User: The target is the PRC barrel domain of ribosome maturation factor RimM from Hyphomonas neptunium, and the binder is an antibody Fv. Residues are numbered sequentially along each chain.
Target sequence: EDEFYFEDLIGMPVYTVGEEPEARVRAVQNFGSGDLLEIEIPGAPATIYVPLTRADVPVIDMAAHRIVIPELSLW
Starting binder: VH: EVQLLESGGRLVQPGGSLTLSCAASGFTLDDYGMSWLRQAPGKGLEWVSGINWYRGSTYYAASVKGRFTISRDNSKNTLYLQMNSLTADDTAVYYCAKKSVDETVQTGFEYWGQGTLVTVSS VL: DIQMTQSPSTLSASVGDRVNITCRASQSVIIFVAWYQQKPGKAPKFLMYKASDLHTGVPSRFSGSGSGTEFTLTISSLQPDDFATYYCQHTYKKTFTFGQGTKVEIK

Modelled complex:
Amino acid sequence: EDEFYFEDLIGMPVYTVGEEPEARVRAVQNFGSGDLLEIEIPGAPATIYVPLTRADVPVIDMAAHRIVIPELSLW
Amino acid sequence: EVQLLESGGRLVQPGGSLTLSCAASGFTLDDYGMSWLRQAPGKGLEWVSGINWYRGSTYYAASVKGRFTISRDNSKNTLYLQMNSLTADDTAVYYCAKKSVDETVQTGFEYWGQGTLVTVSS
Amino acid sequence: DIQMTQSPSTLSASVGDRVNITCRASQSVIIFVAWYQQKPGKAPKFLMYKASDLHTGVPSRFSGSGSGTEFTLTISSLQPDDFATYYCQHTYKKTFTFGQGTKVEIK
Repeated sequence: EDEFYFEDLIGMPVYTVGEEPEARVRAVQNFGSGDLLEIEIPGAPATIYVPLTRADVPVIDMAAHRIVIPELSLW
Repeated sequence: EVQLLESGGRLVQPGGSLTLSCAASGFTLDDYGMSWLRQAPGKGLEWVSGINWYRGSTYYAASVKGRFTISRDNSKNTLYLQMNSLTADDTAVYYCAKKSVDETVQTGFEYWGQGTLVTVSS
Repeated sequence: DIQMTQSPSTLSASVGDRVNITCRASQSVIIFVAWYQQKPGKAPKFLMYKASDLHTGVPSRFSGSGSGTEFTLTISSLQPDDFATYYCQHTYKKTFTFGQGTKVEIK
């Protein structure tokens, strides 16, 4: 079992460089150009879409309950 | 009613410095993505610099990085652009613009100011 | 940085013509493209976002399409008010670059 279901990503905490989560996954979306994480950031006026790729989301650790998007400010 | 009012554009000599201001009303400035854009006479639009709601992160076009600084004063609801080491290539009308918001922040610039002219010439 | 390339640079057309303007991104911007109309001496006017969603008050003769790297703005029946310069912009992530513009002129 080296796969995860996309719906298991919903609600996962999102980290950048620190030990505290900075956002969470609201949904997984696809507009015809590949899968996206819809990211909810506290205090933001709306969500952002981040491509579900190793380049933009280098860490998805289901066991540690941790997703890393190191350059979250780019969006 | 959203309004953006730029000021501070004037004639400056090459190598000089200038600060532009953009007074915002009708919304809280730090809740939204804000940008400076410019248009040289007879040329197209160029995105210059932005500041966003996420930790007030700032970003710059390559043509101005290291020379320009975007900032805001939330108590005055005012956006600034500090421009240093100006050259003739910086001559343009400078616009302040507010990003719109829909279900996502990845939208366009709904509101623009009237622009302020910066001329860099001897 | 993501580069946006518009074509054509200039387009001559008559009232009633169907007009298409193309915008290509150097890498995928998914659907996050905005379109603007600009007339001389004025700030740009926001037309469209997310490739195909019309901004409030924009006439229905304007439409947009595309995803990934190629996007099209269409004016189904050109009106006198539509002679202007049109710009695309990606709104995906920083840096929010513009295309070079397409001037729509009276033939």
Structures and binding changes alike are computed by a model that scores predicted interfaces; none of them is measured. Trial 1 makes two heavy-chain substitutions, D31F and Y32F. What happens?

Model: Both positions are in CDR-H1, where Asp31 and Tyr32 only graze the target's Pro45. The pair is predicted to be neutral, so the best design so far is still the start. Phe31 brushes the target's Gly43 and Pro45, while Phe32 has no steady contact. Probably there was too little contact here for a new side chain to matter.

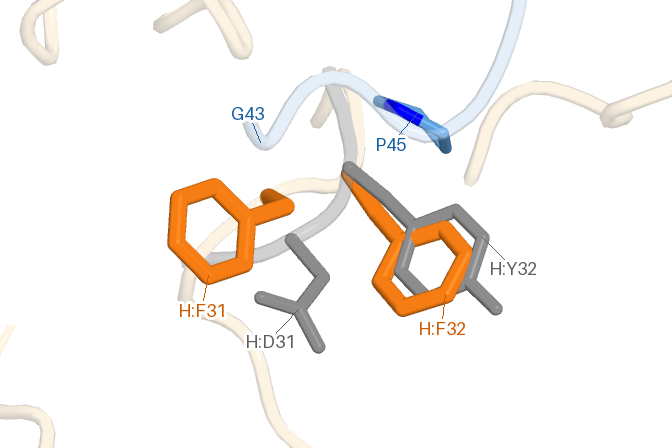
Heavy-chain D31F and Y32F near the target's Gly43 and Pro45, with old side chains gray, new ones orange and target residues blue. Here and below, any dashes link polar atoms that lie close in one sampled model; some don't hold up in repeat predictions, and the text doesn't count them.

User: Trial 2 is heavy-chain Y54W. What does Tyr54 do, and what does Trp change?

Model: Tyr54, in CDR-H2, hydrogen-bonds to the target's Glu22 and lies against Ile41, Leu72 and Ser73. The predicted effect is neutral, and the start is kept. Trp54 loses the hydrogen bond but touches all four residues. Its larger aromatic surface may offset the lost polar contact.

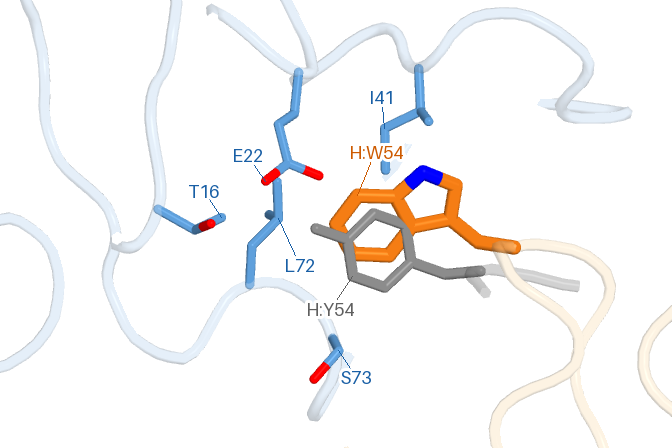
Heavy-chain Y54W beside the target's Thr16, Glu22, Ile41, Leu72 and Ser73.

User: Trial 3 is heavy-chain E103I. Does the charge matter?

Model: Glu103, in CDR-H3, reaches the target's Thr47 through its own backbone, not its charged side chain. The substitution is predicted to make no real difference, and the start stays in place. Ile103 still hydrogen-bonds to Thr47 through its backbone, which likely explains why the side chain is replaceable.

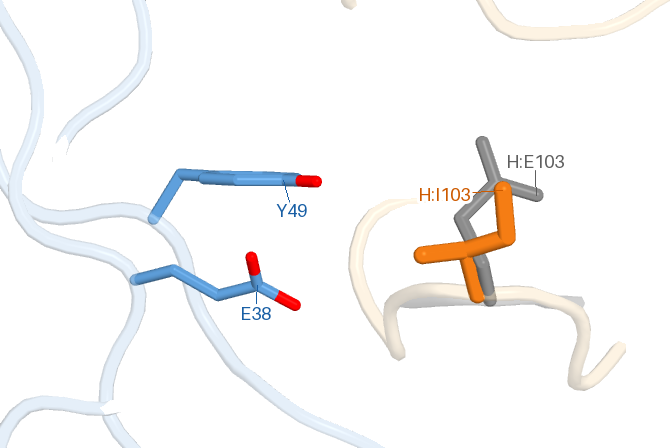
Heavy-chain E103I, with the target's Glu38 and Tyr49.

User: Trial 4 turns to the light chain, with K93R.

Model: Lys93 is in CDR-L3 and rests on the target's Trp75. On its own, this substitution is expected neither to help nor to hurt, so it isn't carried forward. Arg93 keeps Trp75 and adds a salt bridge with the target's Asp56. The charges match well, but the contacts don't explain why the extra bridge brings no predicted gain.

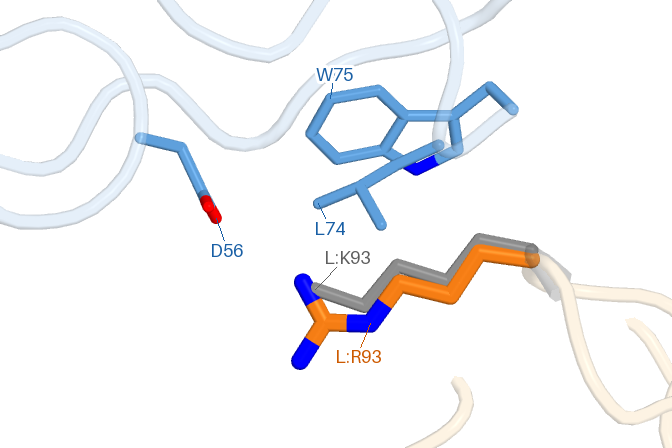
Light-chain K93R near the target's Asp56, Leu74 and Trp75.

User: Trial 5 pairs heavy-chain S57A with light-chain F32Y.

Model: Ser57, in CDR-H2, barely meets the target's Ser73; Phe32, in CDR-L1, sits against Tyr49. Together they are predicted to be strongly deleterious, and the start remains the best design so far. The model can't place the altered interface reliably, so there are no new contacts to interpret, and the pair doesn't show which substitution is to blame.

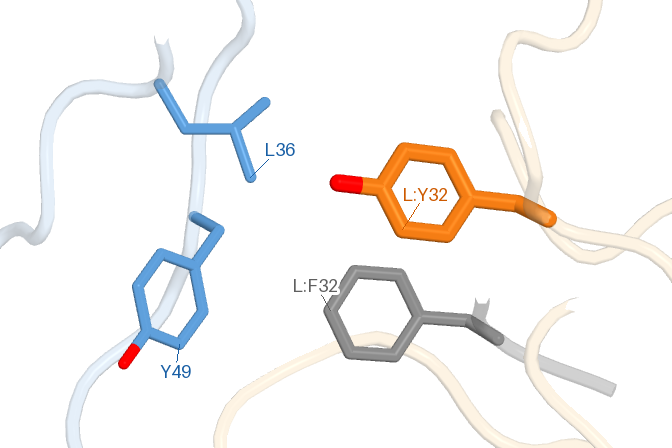
Light-chain F32Y by the target's Leu36 and Tyr49.

User: Trial 6 combines heavy-chain Y32N, V101D and V105T with light-chain K94L.

Model: Tyr32 and Val101 both meet the target's Pro45, Tyr32 only lightly. Val105 covers Pro45, Ala46 and Ile48 and bonds backbone to backbone with Thr47; light-chain Lys94 does the same with Leu74, which it also touches. The set is predicted to be neutral and is not kept. Asn32 loses its contact and Thr105 leaves Pro45, but Asp101 stays on Pro45 and both backbone bonds survive, which may be why little changes.

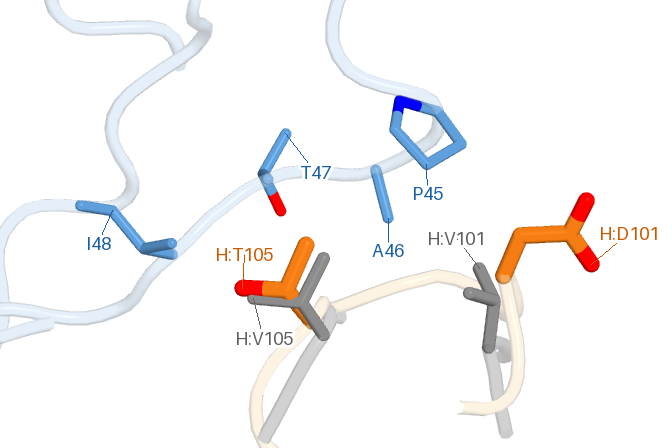
Heavy-chain V105T and V101D around the target's Pro45, Ala46, Thr47 and Ile48.

User: Trial 7 is light-chain F32L alone.

Model: Phe32 contacts the target's Tyr49. No predicted change in binding worth noting follows, and the start is retained. Leu32 still covers Tyr49, and elsewhere heavy-chain Tyr59 gains Leu74 and light-chain Ile30 gains Pro51. Another greasy side chain of fair size seems able to fill in here.

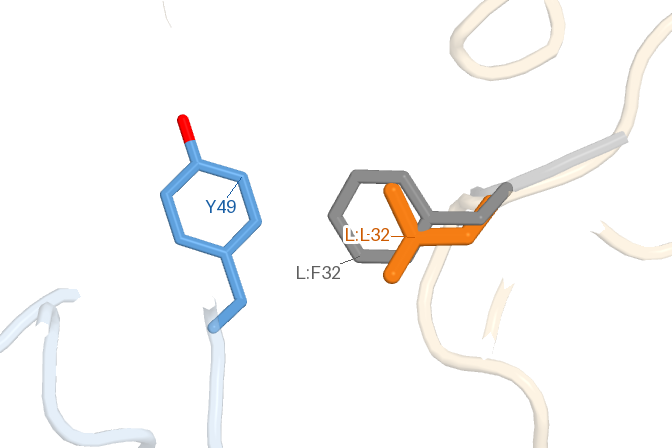
Light-chain F32L against the target's Tyr49.

User: Trial 8 is heavy-chain N52G, which removes a whole side chain.

Model: Asn52, in CDR-H2, uses that side chain to hydrogen-bond to the backbone of the target's Ser73. The substitution is predicted to be neutral, so the start carries on. Gly52 has no steady contact with the target. That single hydrogen bond therefore looks dispensable in this design.

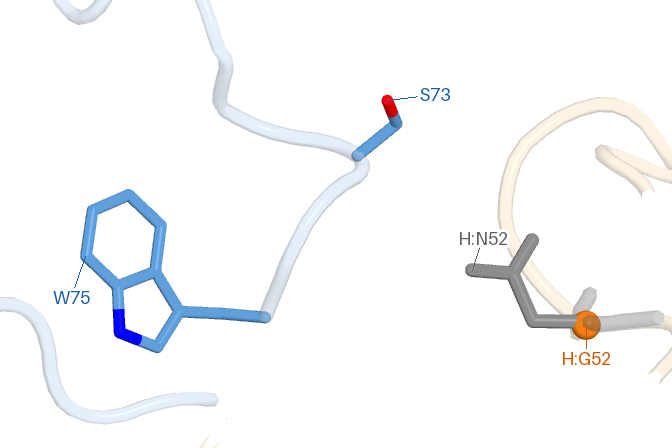
Heavy-chain N52G near the target's Ser73 and Trp75.

User: Trial 9 joins heavy-chain D102G and light-chain Y92Q.

Model: Asp102, in CDR-H3, just reaches the target's Ala46, and Tyr92, in CDR-L3, lies on Pro51. The pair is predicted to bind more tightly, a plain gain, and becomes the best design so far. Gly102 still only grazes Ala46, while Gln92 moves to Trp75; heavy-chain Tyr59 also picks up Leu74. Losing an acid near a greasy patch may help, but no trial separates the two.

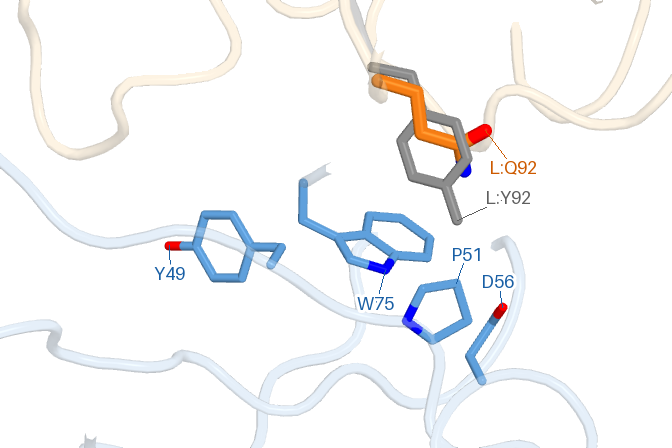
Light-chain Y92Q with the target's Tyr49, Pro51, Asp56 and Trp75.

User: Trial 10 builds on that pair with light-chain I30Y.

Model: Ile30, in CDR-L1, touches the target's Leu36 and Pro51. This single substitution is predicted to be beneficial, again plainly, and it is kept. Tyr30 holds both residues and extends to Ser33 and Gly34. Across the interface, heavy-chain Asn52 and Tyr59 gain hydrogen bonds to Ser73, and Trp53 gains Ile41. The larger aromatic ring probably suits this mixed surface by covering more of it.

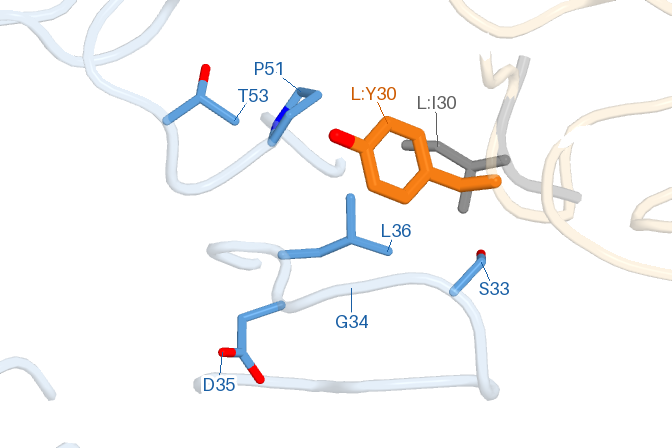
Light-chain I30Y over the target's Ser33, Gly34, Asp35, Leu36, Pro51 and Thr53.

User: Trial 11 makes four substitutions: heavy-chain N52A, W53I and E103K, and light-chain S28N.

Model: Asn52 bonds to the backbone of the target's Ser73, Trp53 covers Ile41, Ala44, Pro45 and Ile48, Glu103 holds Thr47 through its backbone, and Ser28 barely meets Ser33. The group is predicted to be neutral, leaving the trial 10 design in place. Ile53 keeps only Pro45 of its old contacts but gains Leu74; Lys103 keeps its backbone bonds; Asn28 gains a hydrogen bond to the backbone of Ser33. Tyr54 loses Glu22. Gains and losses may cancel.

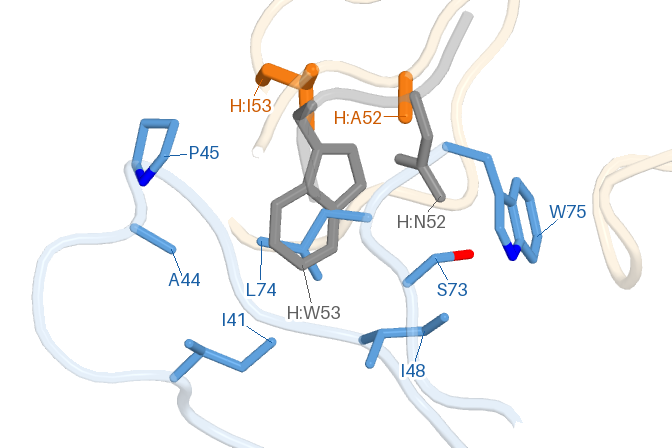
Heavy-chain W53I and N52A among the target's Ile41, Ala44, Pro45, Ile48, Ser73, Leu74 and Trp75.

User: Trial 12 combines heavy-chain R55P and S57G with light-chain Y30R and I31A.

Model: Arg55 forms a salt bridge with the target's Glu22, and Ser57 grazes Ser73. Tyr30 spans Ser33, Gly34, Leu36 and Pro51, while Ile31 meets Phe31. A large predicted loss follows, and the set is dropped. No reliable new interface emerges. Proline can't replace arginine's charge, which may contribute, but four substitutions at once hide each one's share.

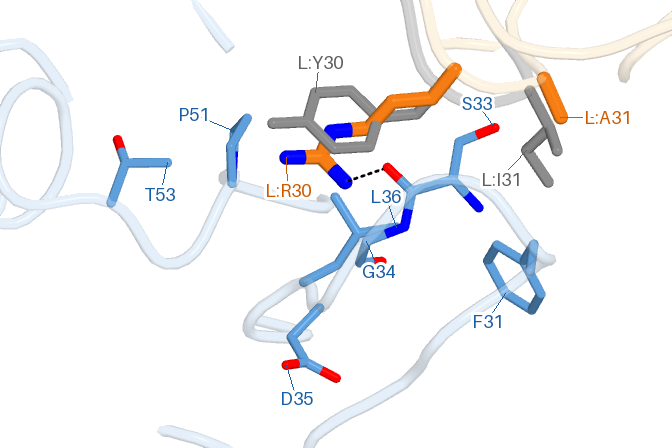
Light-chain Y30R and I31A near the target's Phe31, Ser33, Gly34, Asp35, Leu36, Pro51 and Thr53.

User: Trial 13 uses heavy-chain E103P with light-chain V33L, Q92L and K94P.

Model: Glu103 makes two backbone hydrogen bonds to the target's Thr47, Val33 has no steady contact, Gln92 lies on Trp75, and Lys94 touches Leu74 and bonds to its backbone. The predicted effect is neutral, so nothing is carried forward. Pro103 keeps one bond to Thr47, Leu92 stays on Trp75, and Pro94 keeps Leu74 without the backbone bond. Enough of the original contact may remain.

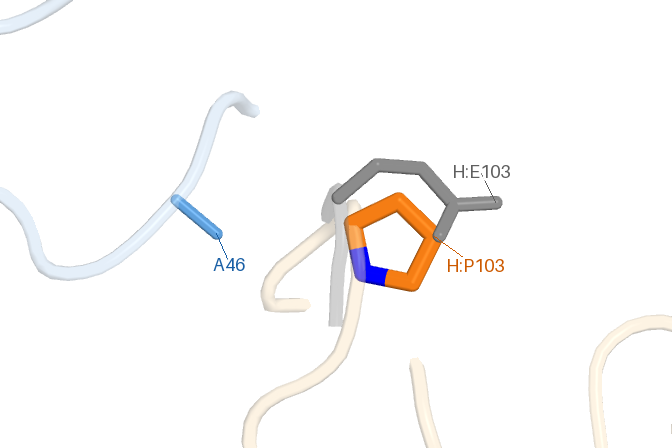
Heavy-chain E103P by the target's Ala46.

User: Trial 14 pairs heavy-chain Y59R with light-chain Y30I.

Model: Tyr59, in CDR-H2, hydrogen-bonds to the target's Ser73 and covers Leu74; Tyr30 spans Ser33, Gly34, Leu36 and Pro51. The pair is predicted to bind more weakly, and the trial 10 design stands. Arg59 keeps only Leu74, and Ile30 retreats to Leu36 and Pro51. Losing the ring at 30 fits the predicted gain when it was added alone, though Y59R may also contribute.

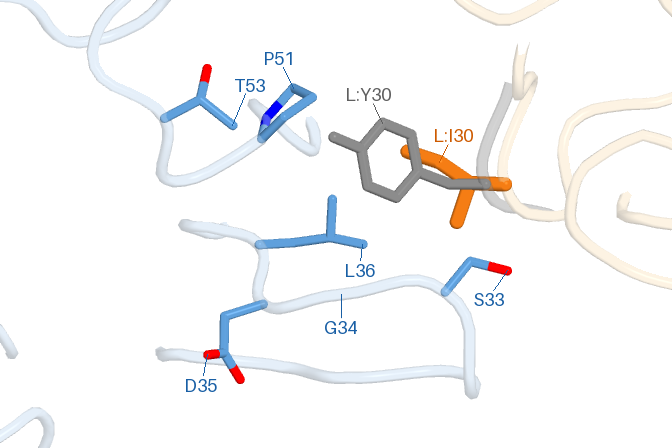
Light-chain Y30I beside the target's Ser33, Gly34, Asp35, Leu36, Pro51 and Thr53.

User: Trial 15 joins heavy-chain S57N and light-chain F32I.

Model: Ser57 still only grazes the target's Ser73, while Phe32 now covers both Leu36 and Tyr49. The pair is predicted to be strongly deleterious and is set aside. Asn57 gains a hydrogen bond to Ser73, yet Ile32 loses Leu36 and hardly meets Tyr49. The smaller, non-aromatic side chain may leave this patch poorly covered, but the two effects aren't separated.

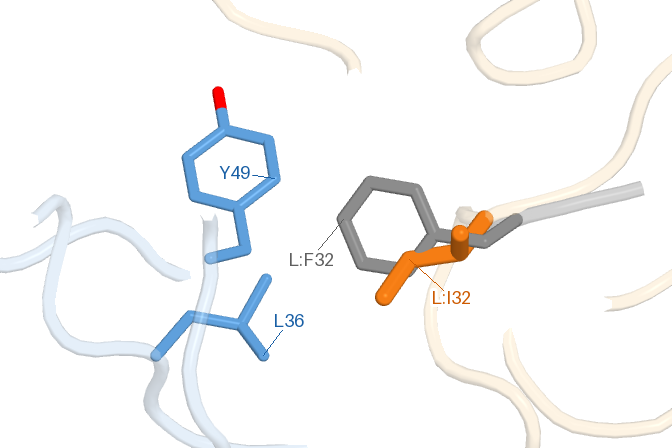
Light-chain F32I near the target's Leu36 and Tyr49.

User: Trial 16 tests light-chain K94P by itself.

Model: Lys94 touches the target's Leu74 and bonds to its backbone. Alone, K94P is predicted to be neutral, and the trial 10 design is unchanged. Pro94 merely grazes Leu74, but heavy-chain Asn52 and Ser57 gain hydrogen bonds to the backbones of Trp75 and Ser73. These may make up for the lost bond.

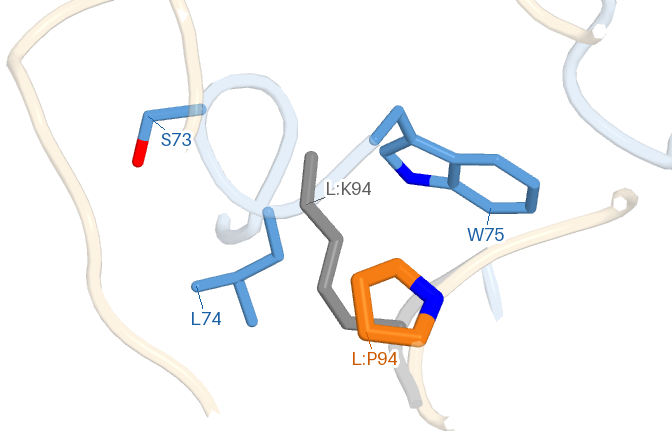
Light-chain K94P by the target's Ser73, Leu74 and Trp75.

User: Trial 17 combines heavy-chain Y54W with light-chain S28T, K93R and K94P.

Model: Tyr54 bonds to the target's Glu22 and covers Ile41 and Ser73; Ser28 grazes Ser33; Lys93 lies on Trp75; Lys94 holds Leu74. The predicted effect is positive, a plain gain, and all four are kept. Trp54 gives up the Glu22 bond but adds Leu72, and Arg93 keeps Trp75 while bridging Asp56 and Glu71. Thr28 and Pro94 make only slight contact. Arginine's charge suits those two acids, but Y54W, K93R and K94P each looked neutral alone, so the credit stays with the group.

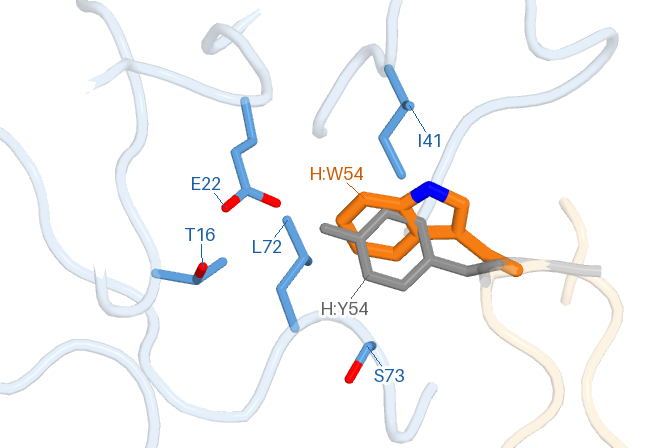
Heavy-chain Y54W with the target's Thr16, Glu22, Ile41, Leu72 and Ser73.

User: Trial 18 puts light-chain F32I, alone, into that design.

Model: Phe32 touches the target's Leu36 and Tyr49. The substitution is predicted to be deleterious, so Phe32 stays. Ile32 holds Tyr49 but loses Leu36, and new heavy-chain contacts with Pro45, Thr47 and Ile48 don't make up for it. The smaller side chain probably covers too little here.

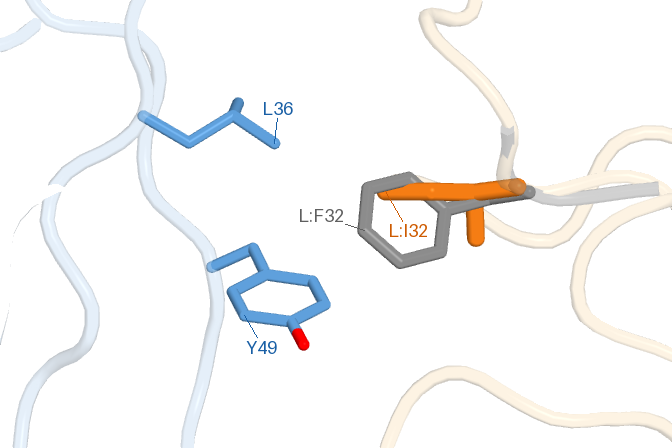
Light-chain F32I facing the target's Leu36 and Tyr49.

User: Which design is the best overall?

Model: The trial 17 design, with a large predicted gain over the start. It carries heavy-chain Y54W and D102G, and light-chain S28T, I30Y, Y92Q, K93R and K94P.
Final binder: VH: EVQLLESGGRLVQPGGSLTLSCAASGFTLDDYGMSWLRQAPGKGLEWVSGINWWRGSTYYAASVKGRFTISRDNSKNTLYLQMNSLTADDTAVYYCAKKSVGETVQTGFEYWGQGTLVTVSS VL: DIQMTQSPSTLSASVGDRVNITCRASQTVYIFVAWYQQKPGKAPKFLMYKASDLHTGVPSRFSGSGSGTEFTLTISSLQPDDFATYYCQHTQRPTFTFGQGTKVEIK

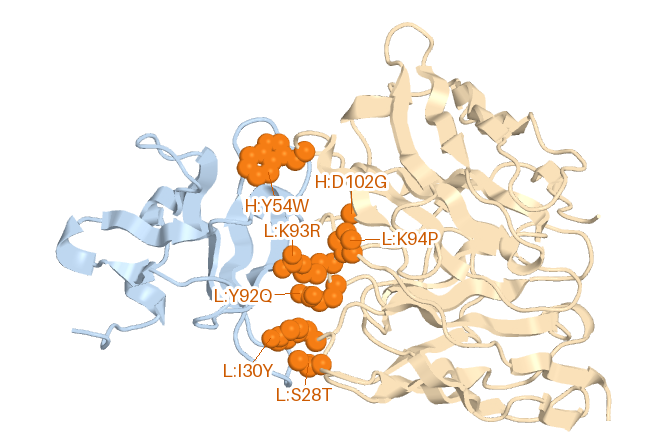
The whole final complex, target pale blue and binder pale orange, with side chains that differ from the start as orange spheres.

User: What does this target want from a binder?

Model: The predictions favor broad aromatic cover, with positive charge placed near the target's acids. In the light chain, position 30 wants Tyr over Ser33, Gly34, Leu36 and Pro51; this is the clearest lesson, because I30Y was tried alone. Position 32 favors Phe on Leu36 and Tyr49. Leu passed in the starting design, but Ile is best avoided, and Tyr appeared only in a pair with a large predicted loss. Position 93 suits a basic residue, with Arg able to reach Asp56 and Glu71 while resting on Trp75. Position 94 tolerates Pro.

In the heavy chain, position 54 accepts Tyr or Trp against Ile41 and Ser73. Trp53 covers Ile41, Ala44 and Ile48, and Arg55 pairs with Glu22; both are sensible to keep, though neither was tested alone. In CDR-H3, the backbone at 103 and 105 holds Thr47, so side chains at 103 are quite free, while Val105 covers Ala46 and Ile48.

Be wary of changing heavy-chain Ser57: Ala, Gly and Asn each appeared in a combination with a large predicted loss, though never alone. Avoid shrinking the aromatic side chains at light-chain 30 and 32, and don't count on one added hydrogen bond or salt bridge to improve predicted binding by itself.